The target is the STAS-like domain-containing protein from Hyphomicrobiales bacterium.

Target sequence: MIRVLDIVPSADTTEQGLALLTHLLRGLRQEGDVVISFDGLRTATPSFVNASFVELLRDYPLEEIKRRVKVVKSTRLINEVIKERLFREAKLRAA

Starting nanobody, numbered sequentially along the chain: QVQLQESGGGLVQAGGSLRLSCAASGNIRGILFMGWYRQAPGKEREFVAAIYVNGITDYADSVKGRFTISRDNAKNTVYLQMNSLKPEDTAVYYCASYNGRYWGQGTQVTVSS

A model of the two together, with the target as the first chain:
């Protein structure tokens, strides 16, 4: 399990998102699921989400991301930003 | 599709060095990581090294301190500098990307004693 606050002090910037991306990629290189905890965070910016979760679409299809990347201890606001940004980018690539 | 082309393999004496290259082409928009795996005859393919988009690197314990992975983004090429080579490093070395879904054809490394 990867806890966002163990990696970065907040979920606000592109640089913070890139730090999380590295941990996502290390996890995805191995077999099994990658579990990300947002414990202690109430929000995440689009900049953070774009640089972390959305960047995975360059190497991974959306269906694999949905299956293998599990978000826990999150908020509705964080989940909405992640979902909206991922699905928008995946739809643009399919069009 | 992504195409991966390895080069730089060969025969070298123990203690010697080789530098492997992996050039990526095709639909390579922002490859997030590239890595090296190896397979000796009769053995399963094993992880050697990886480099991520932010430049962080990972190594198998058996090569740590002897091998260095690096990337030239302008050439879309990843290098594996292999120093202090041992006979047990003998294998076909494969470049891989996209969570191991794309593989090169392999390059033979043979380390003689």
């Amino acid at each position: 399990m990867i806890r966002v606050l163990d990696i970065v002090p907040s979920a606000d910037t592109t640089e913070q998102g890139l730090a999380l991306l590295t941990h996502l990629l290390r996890g995805l290189r191995q077999e099994g699921d990658v579990v990300i905890s947002f414990d202690g965070l109430r929000t995440a910016t689009p900049s953070f989400v774009n640089a972390s979760f959305v960047e995975l679409l360059r190497d991974y299809p959306l269906e694999e991301i949905k299956r293998r990347v599990k978000v826990v201890k999150s908020t509705r606001l964080i989940n909405e930003v992640i979902k909206e940004r991922l699905f928008r980018e995946a739809k643009l690539r399919a069009a | 599709q992504v195409q991966l082309q390895e080069s730089g393999g060969g025969l070298v004496q123990a203690g010697g060095s080789l530098r492997l290259s992996c050039a990526a082409s095709g639909n390579i928009r922002g490859i997030l990581f590239m890595g090296w795996y190896r397979q000796a005859p009769g053995k399963e393919r094993e992880f050697v090294a990886a480099i991520y988009v932010n430049g962080i690197t990972d190594y198998a314990d058996s090569v740590k301190g002897r091998f260095t992975i690096s990337r030239d983004n302008a050439k879309n090429t990843v290098y594996l500098q292999m120093n202090s080579l041992k006979p047990e490093d003998t294998a076909v070395y494969y470049c891989a990307s996209y969570n191991g879904r794309y593989w090169g054809q392999g390059t033979q490394v043979t380390v003689s004693s």

Every structure described here, and every gain, loss or lack of change, is computed rather than measured.

## Mutant 1: position 33

The first mutation is Phe33 to Asp, in the binder's CDR1. The starting design has no reliable placement on the target, so Phe33 has no known partners. The modelled interaction gets weaker. An aromatic ring has become a short acid, but this mutant cannot be placed either, so the cause is unclear.

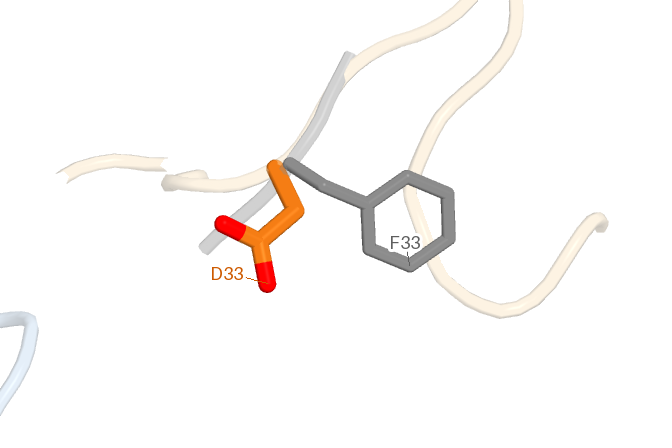
Phe33 to Asp, with no target residue near enough to draw; close-ups show old side chains in gray, new ones in orange and target residues in blue. These views use one predicted model apiece and draw its polar contacts as dashes; some don't hold up in repeat predictions, and the text doesn't count them.

## Mutant 2: positions 29 and 58

Starting again from the original binder, Arg29 to Asp in CDR1 is paired with Asp58 to Ser in CDR2. Neither old residue has dependable contacts. Predicted affinity falls. The binder's position remains uncertain, and the two charge changes cannot be judged separately.

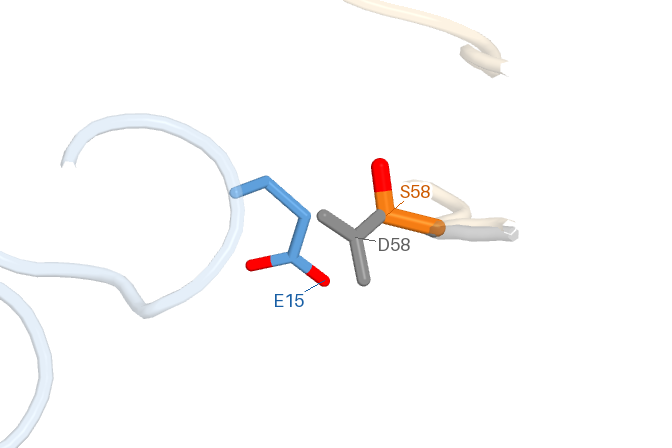
Asp58 to Ser with target Glu15, the old binder overlaid on the new pose.

## Mutant 3: positions 32 and 99

Leu32 to Tyr in CDR1 accompanies Asn99 to Val in CDR3, both at sites without established partners. The calculation disfavors the pair. No trustworthy complex emerges to explain why.

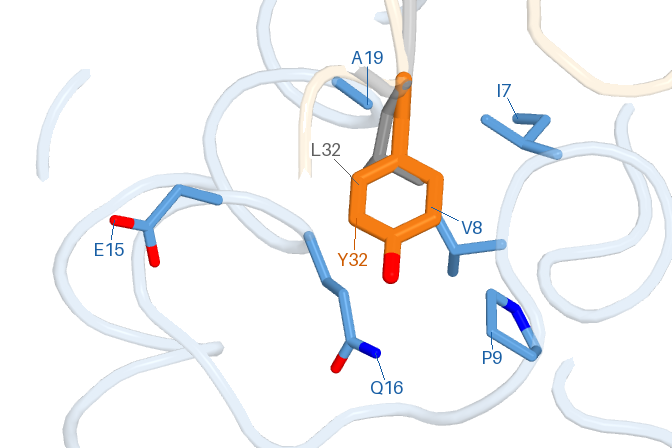
Leu32 to Tyr with target residues including Ile7, Pro9 and Gln16, the old binder overlaid on the new pose.

## Mutant 4: position 99

Asn99 to Trp replaces a small polar residue, still without assigned contacts, with the largest side chain. This is predicted to impair binding. The added aromatic surface brings no well-defined binding mode.

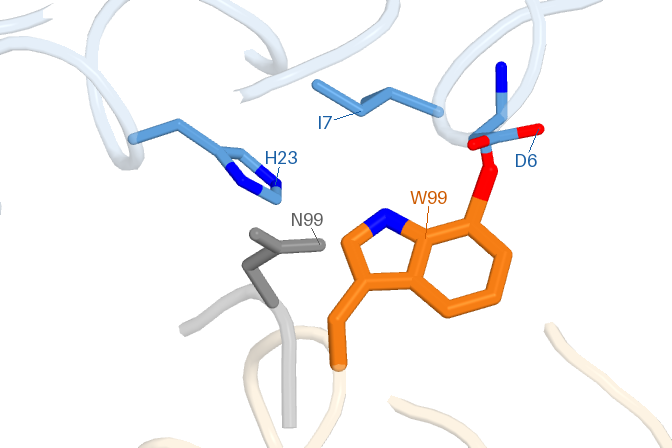
Asn99 to Trp with target Asp6, Ile7 and His23, the old binder overlaid on the new pose.

## Mutant 5: positions 32, 56, 58 and 98

All three binder loops change: Leu32 to Phe, Ile56 to Leu, Asp58 to Ser and Tyr98 to Phe. What the old residues touch is unknown. Together the mutations weaken the modelled interaction. The complex is still unresolved, and no single one can be blamed.

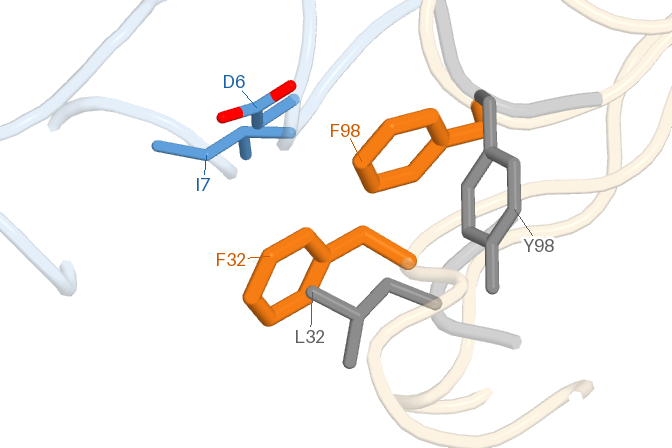
Leu32 to Phe and Tyr98 to Phe with target Asp6 and Ile7, the old binder overlaid on the new pose.

## Mutant 6: position 52

Tyr52 to Gly removes a CDR2 side chain whose partners are undetermined. Predicted affinity falls. Glycine gives up packing surface and loosens a backbone, and either could matter, but there is no dependable structure to check.

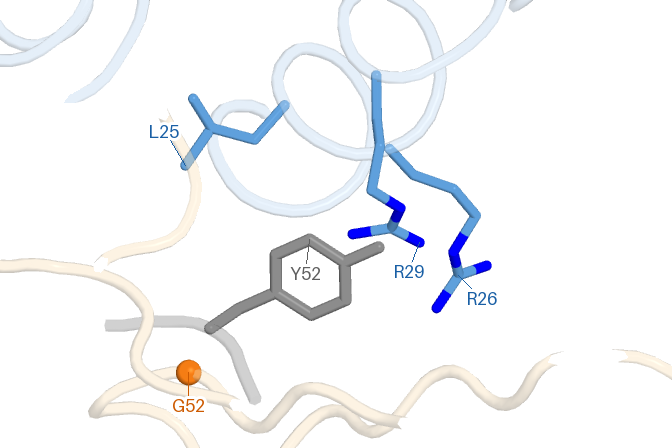
Tyr52 to Gly with target Leu25, Arg26 and Arg29.

## Mutant 7: positions 29, 57, 58 and 101

The binder receives Arg29 to Tyr, Thr57 to Glu, Asp58 to Trp and, in CDR3, Arg101 to Phe. None of the old residues has a defined contact. The set is disfavored by the calculation. Its placement is too uncertain to interpret, and the starting sequence remains the working design.

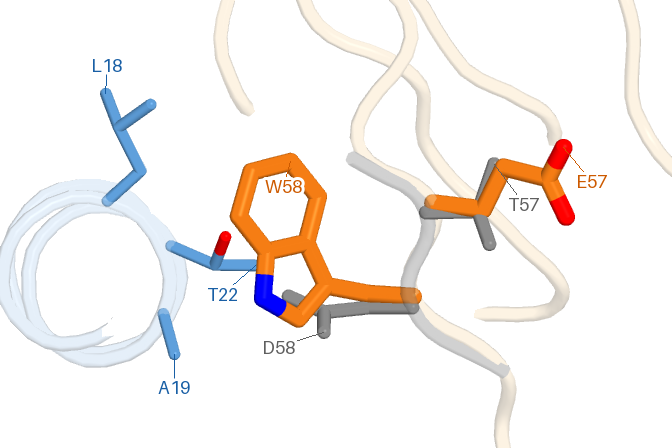
Asp58 to Trp and Thr57 to Glu with target Leu18, Ala19 and Thr22, the old binder overlaid on the new pose.

## Mutant 8: positions 30 and 33

Gly30 to Arg and Phe33 to Trp enlarge two CDR1 residues that have no known partners. The modelled interaction gets stronger, and this mutant becomes the working design.

The binder now has a credible position. Its Trp33 lies against target Arg29 and hydrogen-bonds to target Tyr60. Its Arg30 rests on target Arg58 and forms a backbone hydrogen bond with it, although this brings two positive charges close. Tryptophan offers a broader ring than phenylalanine and adds a hydrogen-bond donor, which plausibly helps, but the credit belongs to the pair.

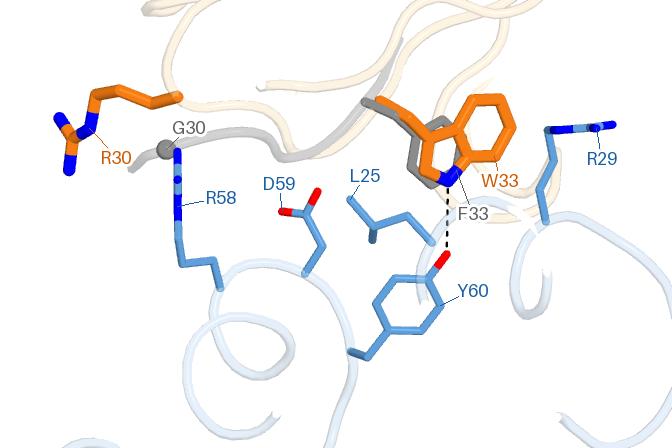
Phe33 to Trp and Gly30 to Arg with target Leu25, Arg29, Arg58, Asp59 and Tyr60.

## Mutant 9: position 32

Leu32 to Ile exchanges one isomer for another. The binder's leucine nestles among target Leu25, Glu55, Leu56, Arg58, Asp59 and Tyr60, with a backbone hydrogen bond to Asp59. Predicted affinity falls sharply.

The binder can no longer be placed reliably. Isoleucine branches next to the backbone, whereas leucine branches one carbon farther out, so this site probably selects for shape as well as hydrophobicity.

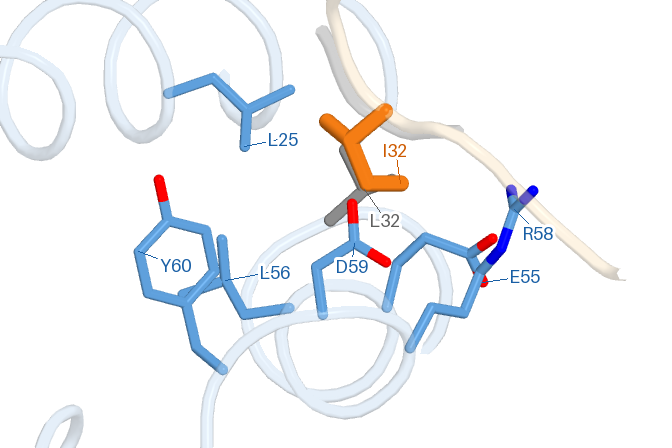
Leu32 to Ile with target residues including Leu25, Leu56 and Tyr60, the mutant overlaid on the earlier pose.

## Mutant 10: position 98

Tyr98 to Ser shortens a CDR3 residue that lies across target Asp59, Tyr60 and Pro61 and hydrogen-bonds to target Glu64. The change is predicted to improve binding greatly, and it is carried forward.

The binder's Ser98 still touches target Asp59 and Tyr60, and now hydrogen-bonds to Asp59. A hydroxyl held near the backbone seems to suit this spot, perhaps because it lets the surrounding residues sit closer.

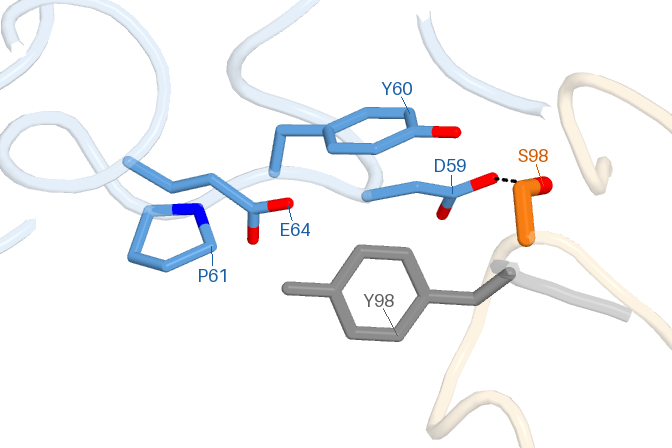
Tyr98 to Ser with target Asp59, Tyr60, Pro61 and Glu64.

## Mutant 11: positions 56 and 98

Ile56 to Leu is combined with Ser98 to Gly. The binder's isoleucine touches target Thr22, and its serine supplies the hydrogen bond to target Asp59. The modelled interaction gets much weaker.

Binder Leu56 keeps the Thr22 contact, but Gly98 only grazes Asp59. Binder Leu32 loses its contacts with target Leu56 and Tyr60 and its backbone hydrogen bond to Asp59, while binder Arg30 approaches another positive charge, target Arg93. Removing the serine is the likelier cause, though it is not tested alone.

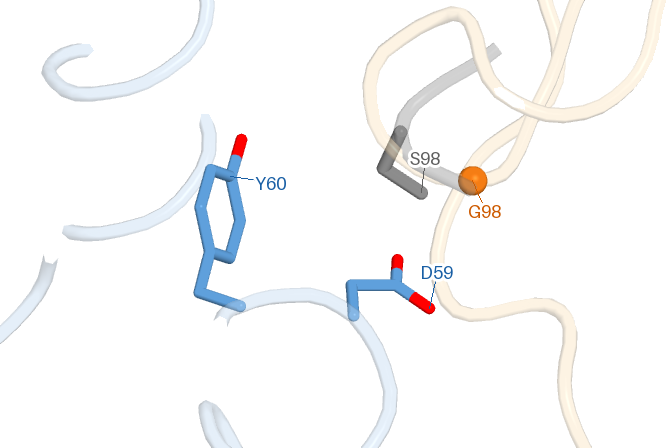
Ser98 to Gly with target Asp59 and Tyr60.

## Mutant 12: positions 29, 56, 99 and 100

The binder mutations are Arg29 to Ser, Ile56 to Val, Asn99 to Ala and Gly100 to Asp. Beforehand, Ile56 touches target Thr22 and Asn99 touches target Asp59, while the other two lack persistent contacts. Predicted affinity rises, and all four enter the working design.

Binder Val56 retains Thr22, Ser29 brushes target Arg58, Ala99 just reaches Asp59, and Asp100 has no lasting partner. These contacts do not explain the gain. A less positive binder may suit a site with several arginines, but that is conjecture.

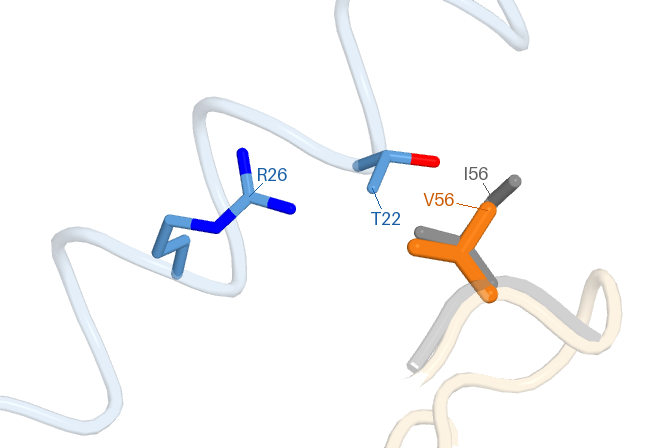
Ile56 to Val with target Thr22 and Arg26.

## Mutant 13: position 33

Trp33 to Met alters a binder residue that now packs against target Leu25 and Arg29 and hydrogen-bonds to target Tyr60. The calculation disfavors it.

Methionine keeps only the Arg29 contact. Its flexible chain has neither the broad face nor the ring NH of tryptophan, which probably accounts for the loss.

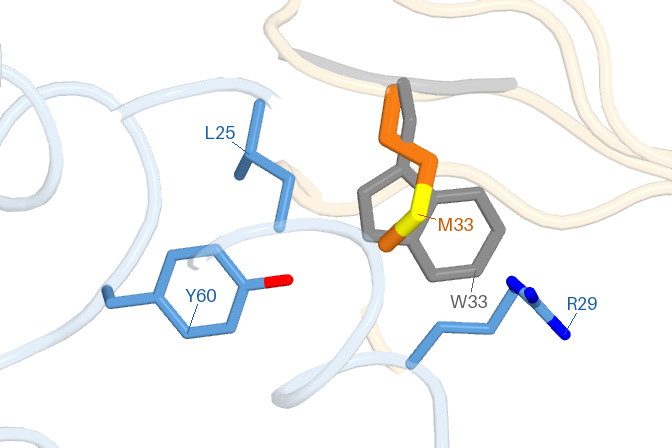
Trp33 to Met with target Leu25, Arg29 and Tyr60.

## Mutant 14: positions 30, 33, 98 and 101

Arg30 to Ser, Trp33 to Glu, Ser98 to Gly and Arg101 to Lys are made together. The first three old residues engage target Arg58, the Leu25/Arg29/Tyr60 patch and Asp59, respectively. Binder Arg101 lies against target Tyr60 and forms a salt bridge with target Glu64. Predicted affinity drops steeply.

Binder Ser30 keeps the backbone hydrogen bond but not the packing, and Glu33 is left with just a new salt bridge to target Arg29. Gly98 and Lys101 scarcely reach target Asp59. Binder Leu32 loses the same contacts as in mutant 11, which also contains Gly98, suggesting that serine helps hold it in place. The new charge pair apparently cannot offset so many losses.

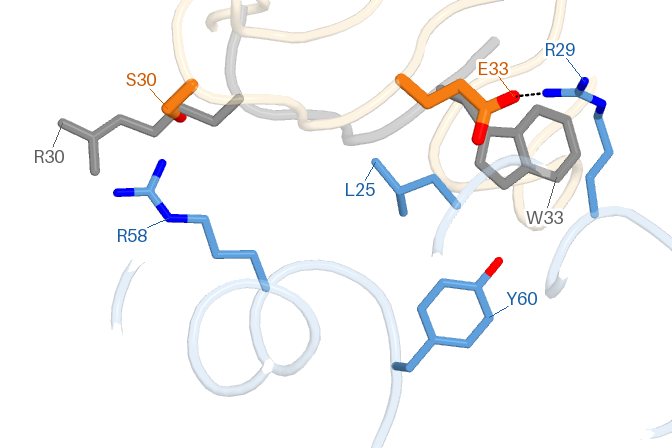
Trp33 to Glu and Arg30 to Ser with target Leu25, Arg29, Arg58 and Tyr60.

## Mutant 15: position 98

Ser98 to Tyr restores the binder's original residue where serine touches target Tyr60 and hydrogen-bonds to target Asp59. The modelled interaction becomes far weaker.

Tyrosine touches both residues and regains its hydrogen bond to target Glu64, but makes none to Asp59. Meanwhile, binder Trp33 loses target Leu25 and binder Arg101 loses target Tyr60. The ring seems to make its own contacts at the expense of others, so a mutation must be judged across the whole interface.

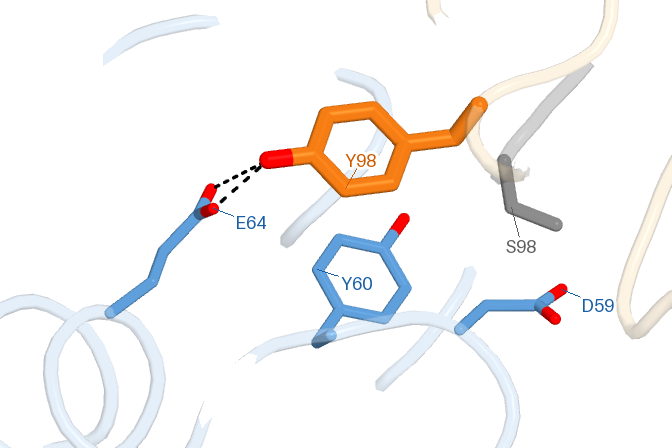
Ser98 to Tyr with target Asp59, Tyr60 and Glu64.

## Mutant 16: positions 31, 32, 50 and 52

This mutant carries Ile31 to Val, Leu32 to Tyr, Ala50 to Thr and Tyr52 to Arg. Binder Ile31 grazes target Arg58 and Asp59, Ala50 grazes target Arg29, and Leu32 sits between target Leu25, Leu56 and Tyr60. Binder Tyr52 packs against target Leu25 and Arg26 and hydrogen-bonds to target Arg29. The combination is predicted to impair binding severely.

No reliable complex remains. Tyrosine may overfill the leucine site, and the new arginine may be repelled by the target's arginines, but neither effect is isolated.

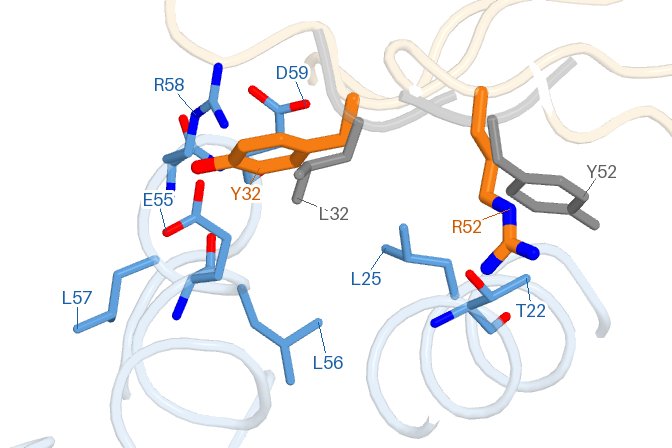
Leu32 to Tyr and Tyr52 to Arg with target residues including Thr22, Leu25 and Leu56, the mutant overlaid on the earlier pose.

## Mutant 17: positions 58 and 101

Asp58 to Gln accompanies Arg101 to Lys. The binder's aspartate forms salt bridges with target Arg26 and Arg29, while its arginine pairs with target Glu64 and rests on target Tyr60. The calculation strongly disfavors this mutant.

The binder's position again becomes uncertain. Neutral glutamine cannot form salt bridges, and lysine keeps the charge but lacks arginine's flat guanidinium group. Either change, or both, could be responsible.

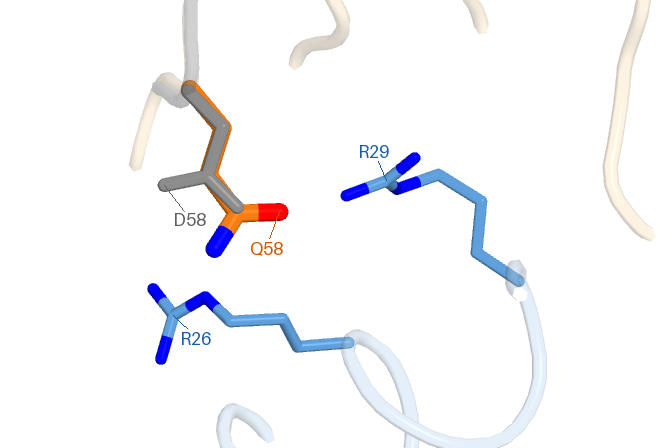
Asp58 to Gln with target Arg26 and Arg29, the mutant overlaid on the earlier pose.

## Mutant 18: positions 29, 30, 56 and 98

The binder takes Ser29 to Leu, Arg30 to Thr, Val56 to Arg and Ser98 to Ile. The first two old residues contact target Arg58, Ser29 only lightly. Val56 touches target Thr22, and Ser98 hydrogen-bonds to target Asp59. Predicted affinity falls a long way.

This mutant has no dependable placement, so any explanation is tentative. Isoleucine adds bulk and removes the hydroxyl at position 98, consistent with the preference for serine, but the other mutations may contribute.

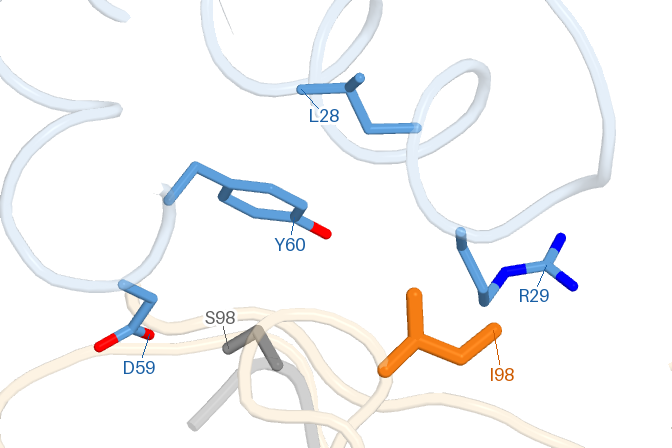
Ser98 to Ile with target Leu28, Arg29, Asp59 and Tyr60, the mutant overlaid on the earlier pose.

## What the target wants

The best design is mutant 12, which also inherits the mutations of mutants 8 and 10. It has a well-defined modelled interface and is predicted to bind far better than the starting nanobody.

Final sequence: QVQLQESGGGLVQAGGSLRLSCAASGNISRILWMGWYRQAPGKEREFVAAIYVNGVTDYADSVKGRFTISRDNAKNTVYLQMNSLKPEDTAVYYCASSADRYWGQGTQVTVSS

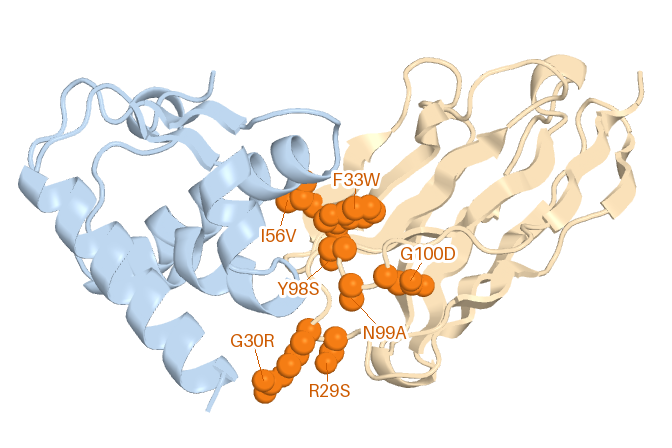
The final complex, with the target in pale blue, the binder in pale orange and side chains that differ from the start as orange spheres.

The predictions favor a close fit around target Leu25, Asp59 and Tyr60. Single mutations give the clearest evidence: the binder does best with leucine's shape at 32, tryptophan's broad ring and hydrogen-bond donor at 33, and serine's short hydroxyl at 98.

The surrounding contacts are less directly tested. Target Arg26 and Arg29 are met by an acid at binder position 58 and a tyrosine at 52, with framework Phe47 also against Arg29. Target Thr22 takes a hydrogen bond from binder Asn54 and a modest hydrophobic side chain at 56. Binder Arg101 serves both target Glu64 and Tyr60, while binder Arg30 lies along target Arg58 despite their like charges.

The calculations argue against isoleucine or aromatic rings at binder position 32, methionine or acids at 33, and bulk or glycine at 98. Combinations that remove the acid at 58 or replace Arg101 are also disfavored. Even a conservative substitution, or one that adds a contact, can lower predicted affinity if it disturbs the central fit.